A protein surface that mixes acidic and basic side chains with exposed loop backbone is demanding to bind. Its polar groups are already well served by water, so a binder that covers them must supply partners of the right charge and reach. The site studied here was such a surface, formed by helices and loops of an NB-ARC domain-containing protein from the grass family, Poaceae. Everything said here about structures and binding came from computational prediction, not measurement.

The target, possibly a single domain of that protein, had this sequence: MERFTKEQEYALHFLVSLQQILFLNLSKLQSLPEGLQKHTNLKQLVVVSCPVVRSLPEDGLPKSLQELNVCHCGNAELKQQCEGLVGTIPKIILEL

The starting binder was an antibody Fv with these heavy and light chains: VH: QVQLVQSGGGVVQPGRSLKLSCLASGYTFTYFIMNWVKQRPGRGLEWIGRIRISVGRIHYNQDFKDRFTISRDKSKNTLYLQMNSLRPEDTAVYYCARQLNPHLKDWGQGTLVTVSS VL: DIQMTQSPSTLSASVGDRVTITCKASENINGNLSWYQQKPGKAPKLLIYGADDLQTGVPSRFSGSGSGTDFTLTISSLQPDDFATYYCGQFYERPFTFGQGTKVEVK

Computed backbone of the complex, before any changes:
């Protein structure tokens, strides 16, 4: 999967009880879905081994988020964006 | 440290154009989203739009889309606001600001634009 | 568009007073609210993000609260440096919008 379609992003918004979203080993994924800031129950976002994800969602992450784990992604743009969130999200894990 | 240094303001007649600049330093310019914000004298803040510097994707407040254009020069670390067909109600201080998920954390000093007939 | 309504428009206070400013959003913004301080001739300065999270370097006398549509900025003991105009802003949904401001001035 390279991108989320508008229909897939829309469907994700109906999963109101989600507390965790994991993107694992998605070698072709280029972008995270937009609208994550609307997921009021989301506690954990994990993006591991997704080497072509370049950035966080442009509209931001939900206030509820307790952990952001971005490991083995290798993108300097994504890393610097996450570094700017230190002190904003309680737990941030950045591993190359 | 992050710095946003603005320039390009001034006094212009209605119907004319002006291009504002915002020079960024202290961070990797291409890794962030930059915003423009308008503040009319004695009034509140009004969001104009934003640009993702790396790819050039722009989102506008529809109130500004017809006359204002956001652009950037990645090699000069500079954000621009092109303002066309200026009107007296465009008289304001214009700020550039760096977005940090999604809050506006770092602000330029502001540029005064005066449109007088 | 989400409308942000601040109250009061102007507030007279003395050093040492507890100051409360309110901001109401026209729809639920899930705590995606920021507070800014602005002094004459200066850019806005971020004080509070996420409704209640204090920006680094901001004195602890500032606090934010609220969720949904109703938000409050509180200054527990007003200092001379706090006479300024305060704005709320929502960054939940485009176009991003701000309250009209609250001027805190010397009584």
């Amino acid at each position: 999967m390279e991108r989320f379609t508008k229909e897939q992003e829309y469907a994700l918004h109906f999963l109101v009880s989600l507390q965790q979203i994991l993107f694992l080993n998605l070698s072709k994924l280029q972008s995270l879905p937009e609208g994550l800031q609307k997921h009021t129950n989301l506690k954990q976002l994990v993006v591991v081994s997704c080497p072509v994800v370049r950035s966080l969602p442009e509209d931001g992450l939900p206030k509820s988020l307790q952990e952001l784990n971005v490991c083995h992604c290798g993108n300097a743009e994504l890393k610097q964006q996450c570094e700017g969130l230190v002190g904003t999200i309680p737990k941030i894990i950045l591993e190359l | 440290q992050v710095q946003l240094v603005q320039s390009g303001g001034g006094v212009v007649q209605p119907g004319r154009s002006l291009k504002l600049s915002c020079l960024a330093s202290g961070y990797t310019f291409t890794y962030f989203i930059m915003n423009w914000v308008k503040q009319r004298p004695g009034r509140g803040l009004e969001w104009i739009g934003r640009i993702r510097i790396s790819v050039g994707r722009i989102h506008y407040n529809q109130d500004f889309k017809d006359r204002f254009t956001i652009s950037r020069d990645k090699s000069k670390n500079t954000l621009y606001l092109q303002m066309n067909s200026l009107r007296p109600e465009d008289t304001a201080v214009y700020y550039c600001a760096r977005q940090l998920n999604p809050h506006l954390k770092d602000w330029g000093q502001g540029t005064l634009v005066t449109v007088s007939s | 568009d989400i409308q942000m309504t601040q109250s009061p428009s102007t507030l007279s206070a003395s050093v040492g007073d507890r100051v409360t400013i309110t901001c109401k959003a026209s729809e639920n913004i899930n705590g995606n609210l920021s507070w800014y301080q602005q002094k004459p001739g200066k850019a806005p300065k971020l004080l509070i993000y996420g409704a209640d999270d204090l920006q680094t370097g901001v004195p602890s006398r500032f606090s934010g609260s609220g969720s949904g549509t109703d938000f409050t900025l509180t200054i527990s003991s007003l200092q001379p440096d706090d006479f300024a105009t305060y704005y709320c802003g929502q960054f939940y949904e485009r176009p991003f919008t701000f309250g009209q401001g609250t001027k805190v001035e010397v009584k």

Binder residues carry the prefix H: or L:, target residues carry none, and numbering is sequential along each chain. In the starting model, the heavy chain faced acidic Glu58 and Asp59 and the helix bearing Glu77, Gln80 and Gln81. The light chain met Gln37, Lys38, Lys63 and Thr88. Each mutant was built from, and compared with, the best design so far, called the reference.

The first mutant had arginine in place of H:Thr28, which hydrogen-bonded to Gln80, and serine in place of L:Gly50, whose backbone hydrogen-bonded to Lys63. Adding these mutations was predicted to make binding weaker. No reliable pose emerged, so the new contacts were unknown. Either larger side chain might have disturbed a close-range hydrogen bond.

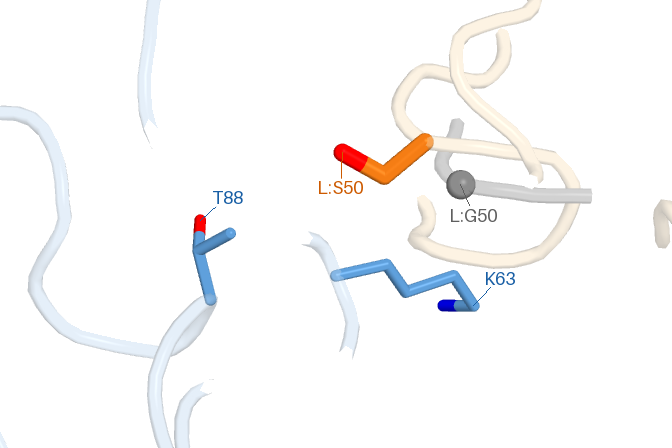
Serine in place of L:Gly50 near Lys63 and Thr88, with the old side chain gray, the new one orange and target residues blue, as in all close-ups. Each close-up shows one of several predicted models, with close polar atoms joined by dashes; the text follows the consensus of the predictions, so the two can differ.

The next mutant carried leucine in place of H:Ile33, which packed against Glu58, and glycine in place of H:Arg52, which hydrogen-bonded to Ser55 and formed salt bridges with Glu58 and Glu77. Judged against the reference, the pair conferred greatly diminished predicted binding. Again the complex could not be modelled with confidence. Glycine offers acidic residues no side-chain partner and makes a loop more flexible, a plausible cost, though leucine may have contributed.

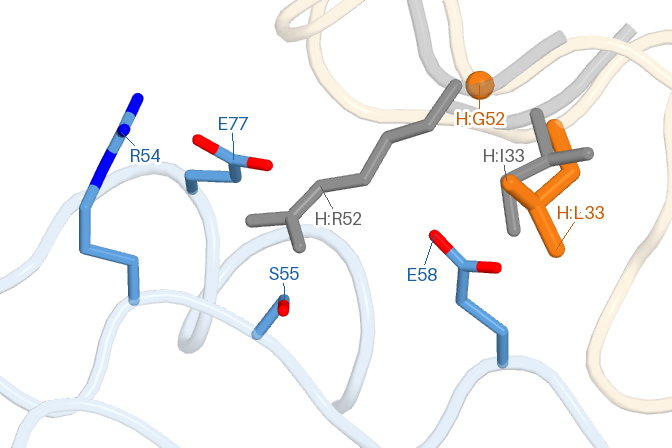
Glycine in place of H:Arg52 and leucine in place of H:Ile33, with Arg54, Ser55, Glu58 and Glu77.

Aspartate was then put in place of H:Pro102, which rested on Asp59, and leucine in place of L:Asn30, which rested on Thr40. With these mutations, the binder was expected to hold the target less firmly. Its pose was too uncertain to interpret. Repulsion between the new aspartate and Asp59 was one possibility, and a poor fit of leucine against a polar patch another.

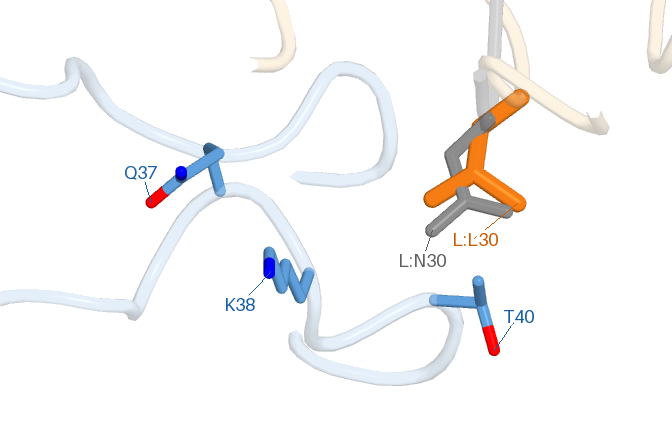
Leucine in place of L:Asn30, with Gln37, Lys38 and Thr40.

The binder was next altered by glutamine in place of L:Tyr49, a framework residue that packed on Thr88 and hydrogen-bonded to the backbone of Gly87. Its predicted grip was thereby greatly tightened, and this mutant became the reference. Glutamine still lay against Thr88 but lacked the hydrogen bond, so the contacts did not explain the gain. Perhaps a slimmer, flexible side chain let the surfaces settle together more comfortably.

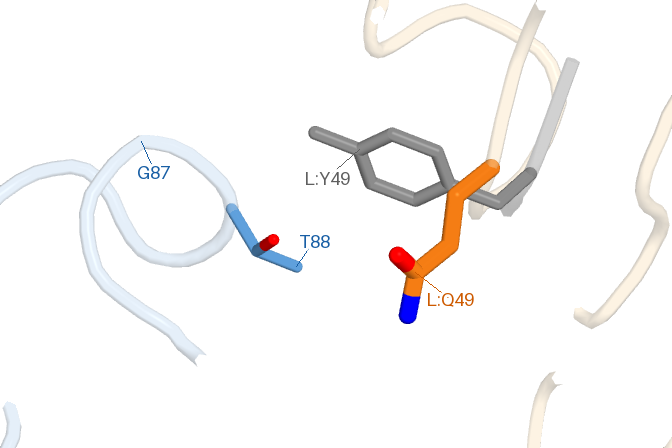
Glutamine in place of L:Tyr49, with Gly87 and Thr88.

Another single mutation set phenylalanine in place of H:Tyr31, which packed on Ala76, Glu77 and Gln80 and hydrogen-bonded through its backbone to Gln81. Adding it made no appreciable difference to computed binding, and tyrosine stayed. Phenylalanine preserved all those contacts, suggesting that the helix had little use for the tyrosine hydroxyl.

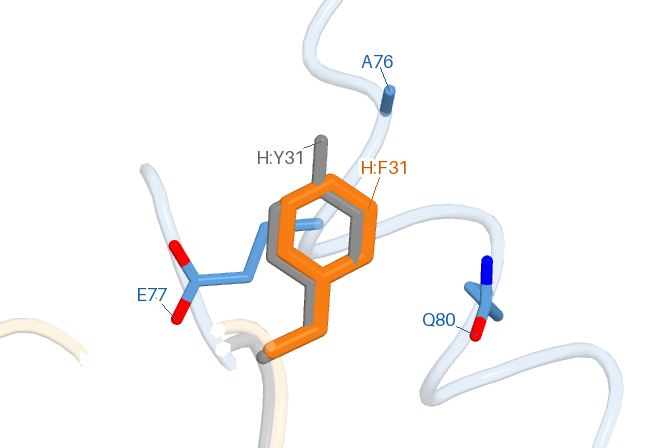
Phenylalanine in place of H:Tyr31, with Ala76, Glu77 and Gln80.

Threonine in place of H:Ser54, which only grazed Glu77, was combined with alanine in place of L:Asp52, a salt-bridge partner of Lys63. Judged against the reference, they conferred diminished binding in the model. Threonine remained as peripheral as serine, while alanine made no lasting contact. Losing a negative charge beside Lys63 seemed the likelier cause, although neither mutation was tested alone.

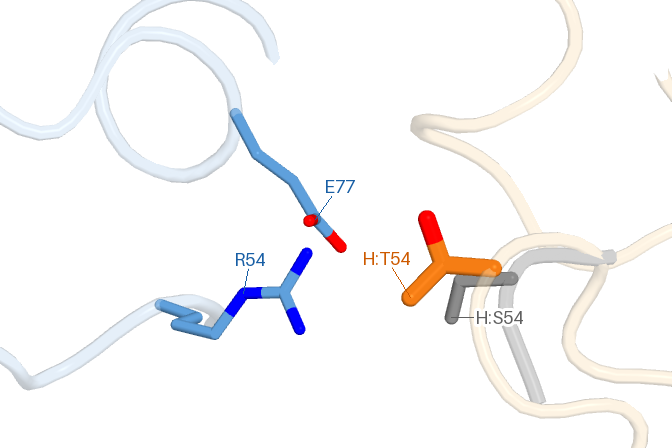
Threonine in place of H:Ser54, with Arg54 and Glu77.

Phenylalanine in place of H:Tyr31 returned, now with leucine in place of H:Asn101, which packed on Gly60 and Leu85 and hydrogen-bonded to the backbone of Leu61. With both, the binder was predicted to hold the target less firmly. Phenylalanine kept the helix contacts, leucine lay instead against Leu56 and Glu58, and L:Gln49 gained a hydrogen bond to Thr88. Because phenylalanine alone had been neutral, the loss pointed to leucine, whose hydrocarbon side chain could not replace an amide as a partner for exposed backbone.

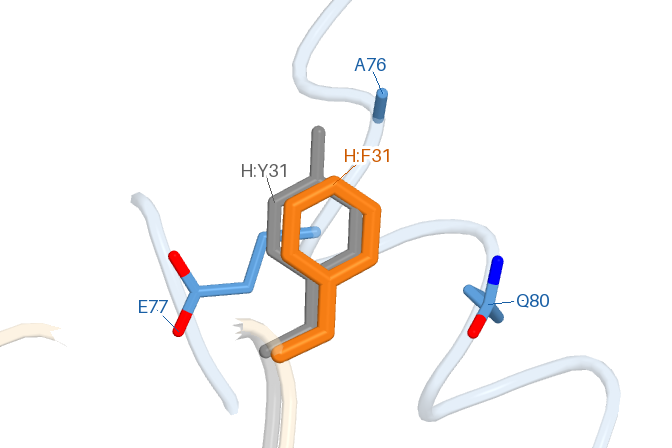
Phenylalanine in place of H:Tyr31 in the double mutant, with Ala76, Glu77 and Gln80.

The binder was then altered by glutamine in place of H:Pro102, the neighbour of Asp59, and asparagine in place of L:Asp53, which formed a salt bridge with Lys63. Its modelled grip was thereby tightened, and both mutations entered the reference. H:Gln102 hydrogen-bonded to the backbone of Leu61, whereas L:Asn53 merely brushed Thr88. H:Gln99 lost its hydrogen bond to the Glu58 backbone, and H:Asn101 its packing on Gly60. The new bond from a neutral amide may have outweighed these losses and that of the salt bridge, but the credit belonged to the pair.

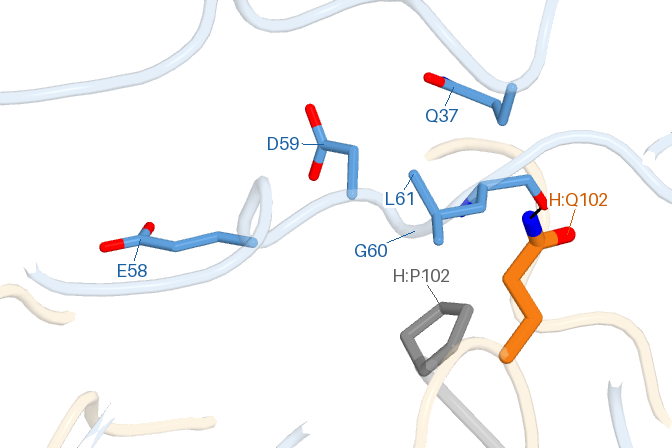
Glutamine in place of H:Pro102, with Gln37, Glu58, Asp59, Gly60 and Leu61.

Next came threonine in place of H:Ile33, which packed on Glu58, and aspartate in place of H:His103, which lightly touched Thr88. Adding them was expected to leave binding about the same, and neither was kept. Threonine both packed on Glu58 and hydrogen-bonded to it, while aspartate found no steady partner. The Glu58 backbone switched its hydrogen bond from H:Arg50 to H:Gln99, and its side chain lost a salt bridge with H:Arg52 while gaining one with H:Arg50. These exchanges seemed to cancel out.

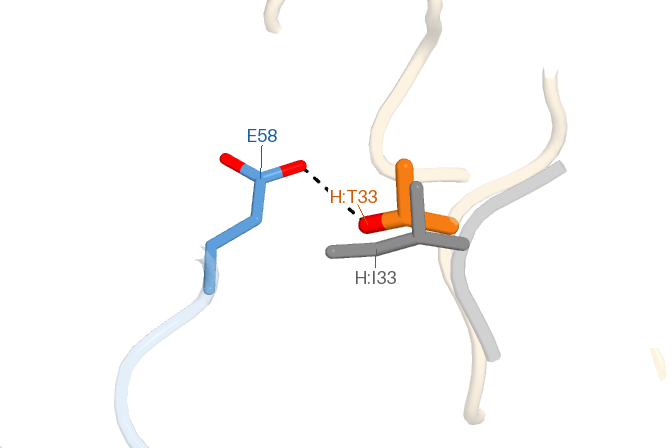
Threonine in place of H:Ile33, with Glu58.

Histidine was tried in place of H:Thr30, which scarcely reached Glu77. Judged against the reference, it conferred essentially no change in predicted binding and was not retained. Histidine touched Glu77 just as lightly, so this position probably lay too far out on the rim to matter.

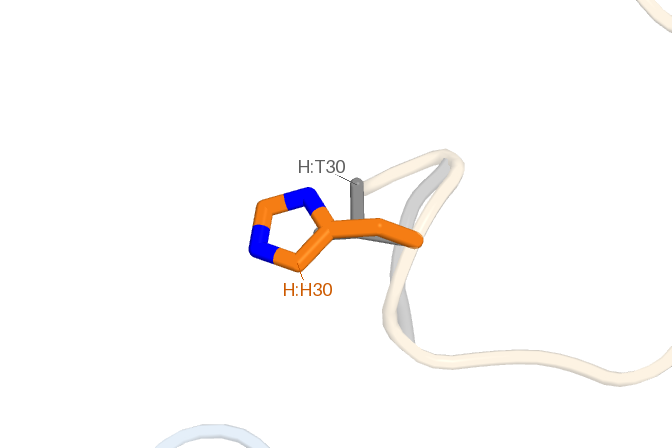
Histidine in place of H:Thr30, with no target residue near enough to be drawn.

Serine in place of H:Tyr31, the ring lying on the helix, was paired with glutamate in place of L:Asp52, still the partner of Lys63. With these, the binder held the target less firmly in the prediction. Serine retained the Glu77 contact and the backbone bond to Gln81 but no longer covered Ala76 or Gln80. Glutamate kept the salt bridge, yet L:Gly50 lost its hydrogen bond to Lys63, and H:Arg52 its salt bridge with Glu77. Since phenylalanine had been tolerated, the missing ring was a reasonable suspect, though the longer acid might also have unsettled Lys63.

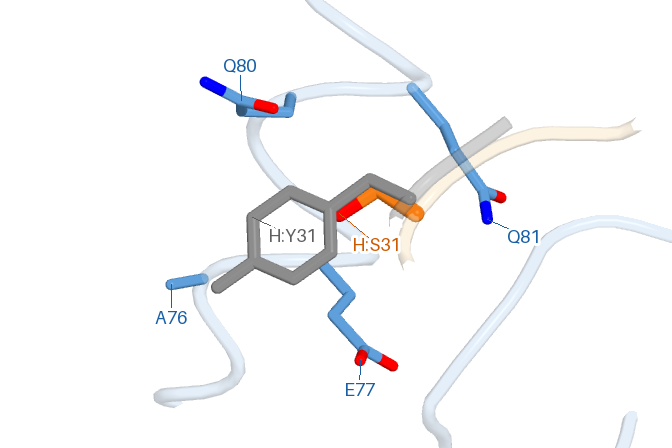
Serine in place of H:Tyr31, with Ala76, Glu77, Gln80 and Gln81.

The binder was also altered by aspartate in place of H:His103, at the edge of Thr88, together with proline in place of L:Gly50, whose backbone bonded to Lys63. Its computed grip was thereby tightened, making this mutant the reference. Proline had no steady target contact, but H:Asp103 now formed a salt bridge with Lys63. H:Gln102 packed on that lysine, H:Asn101 traded packing on Leu85 for Leu61, and L:Asn32 hydrogen-bonded to the Gln37 backbone. The salt bridges from L:Asp52 to Lys63 and L:Glu93 to Lys38 disappeared. The same aspartate had found no partner earlier, so proline may have helped redirect Lys63 toward it, an example of how a mutation can depend on its surroundings.

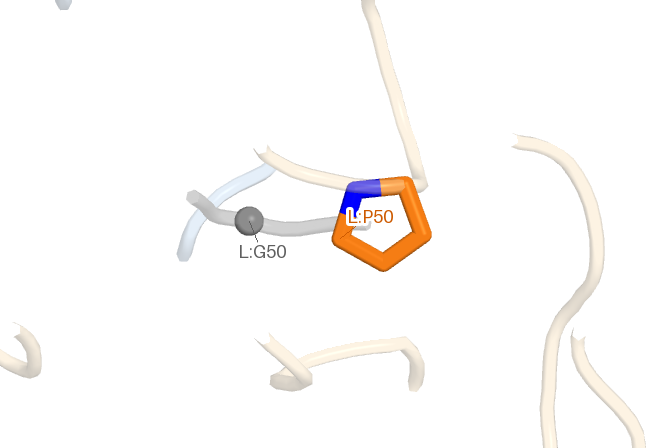
Proline in place of L:Gly50, with the old binder laid onto the new pose and no target residue near enough to be drawn.

Tryptophan was then set in place of H:Gln102, which hydrogen-bonded to the Leu61 backbone and packed on Lys63. Adding it was predicted to make binding much weaker. Tryptophan kept a bond to Leu61 and packed on Gly60 and Thr88, while H:Gln99 and H:Asn101 regained earlier contacts. However, the H:Asp103 salt bridge vanished, as did the bonds from L:Asn32 to the backbones of Gln37 and Lys63. The bulky ring apparently disrupted the polar network around the lysine, and the extra packing did not compensate.

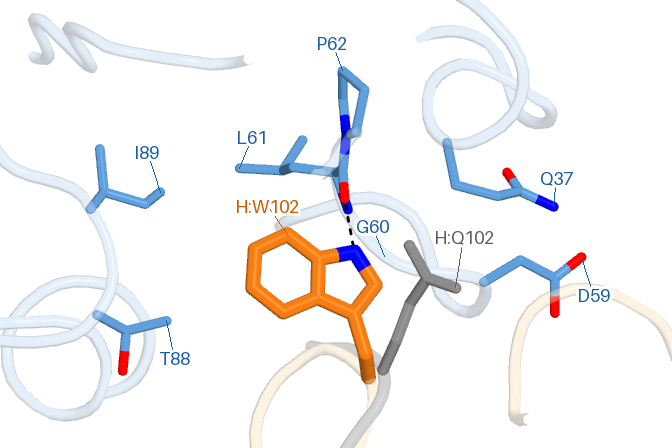
Tryptophan in place of H:Gln102, with Gln37, Asp59, Gly60, Leu61, Pro62, Thr88 and Ile89.

Asparagine in place of H:Arg52, which engaged Ser55, Glu58 and Glu77, was combined with tyrosine in place of L:Leu33, whose backbone hydrogen-bonded to Lys63. Judged against the reference, they conferred no clear change in modelled binding and were left out. Tyrosine kept the backbone bond, which needs no particular side chain. Asparagine gave up Ser55 and the salt bridges but packed on and hydrogen-bonded to Glu58. A neutral polar partner thus seemed sufficient here, at least in this pairing.

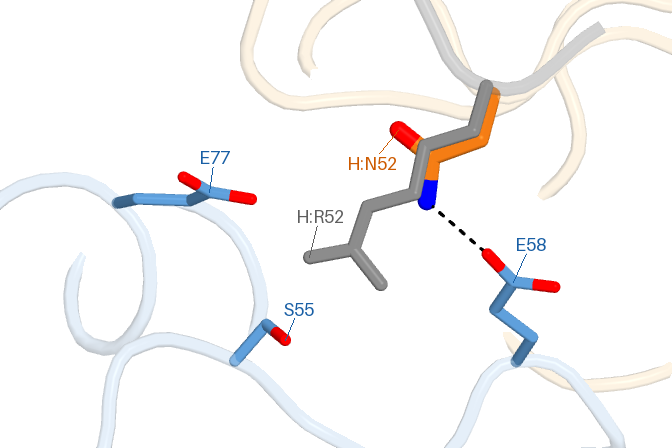
Asparagine in place of H:Arg52, with Ser55, Glu58 and Glu77.

A further mutant had leucine in place of H:Phe32, which packed on Gln80 and Gln81, and histidine in place of H:Arg50, which bonded to the Glu58 backbone and formed a salt bridge with Asp59. With these, the binder was expected to hold the target far less firmly. Leucine hardly reached Gln80, and histidine made no stable contact. Although H:Tyr27 now packed on Gln80, H:Thr28 and H:Tyr31 lost hydrogen bonds to the helix, and H:Ile33 left Glu58. The helix and the acidic loop both appeared to lose their anchors, with neither mutation separable as the cause.

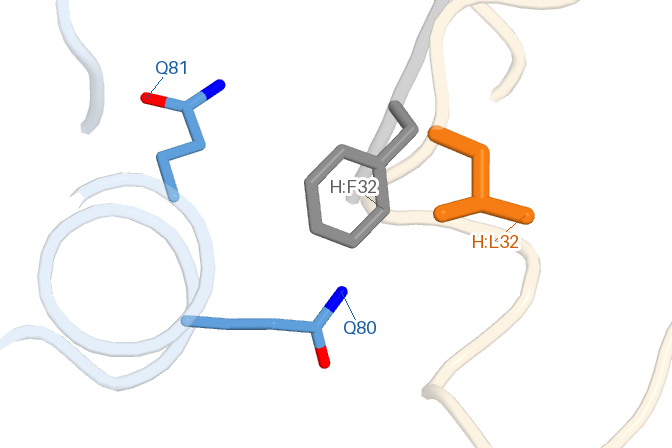
Leucine in place of H:Phe32, with Gln80 and Gln81.

The best design overall therefore carried H:Gln102, H:Asp103, L:Gln49, L:Pro50 and L:Asn53. It was predicted to bind far better than the starting binder, through a confidently modelled interface.

Its sequences were: VH: QVQLVQSGGGVVQPGRSLKLSCLASGYTFTYFIMNWVKQRPGRGLEWIGRIRISVGRIHYNQDFKDRFTISRDKSKNTLYLQMNSLRPEDTAVYYCARQLNQDLKDWGQGTLVTVSS VL: DIQMTQSPSTLSASVGDRVTITCKASENINGNLSWYQQKPGKAPKLLIQPADNLQTGVPSRFSGSGSGTDFTLTISSLQPDDFATYYCGQFYERPFTFGQGTKVEVK

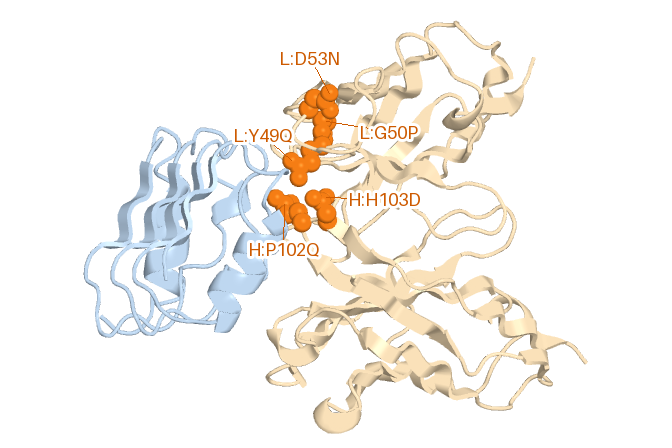
The final complex, with the target pale blue, the binder pale orange and side chains that differ from the start as orange spheres.

For this target, the predictions favored aromatic rings at H:31 and H:32 against the Gln80 helix, with H:Thr28 hydrogen-bonding alongside. At Glu58 and Asp59, they favored keeping H:Arg50, supported by H:Arg57 and L:Arg94, and either arginine or a polar amide at H:52. The exposed Leu61 backbone suited amides at H:101 and H:102, while L:Tyr92 covered Gln37 and Lys38. Lys63 was best accommodated by H:Asp103, introduced with L:Pro50, amid polar L:Asn32, L:Ser34 and L:Gln49. Glutamine rather than tyrosine at L:49 was the clearest single gain.

The predictions argued against leucine at H:101 and tryptophan at H:102. Less certainly, because those mutations came in pairs, they disfavored removing the helix-facing rings, shortening H:Arg50, glycine at H:52 and an acid at H:102. Overall, they favored well-placed polar partners around the loops and aromatic cover on the helix over added bulk or charge alone.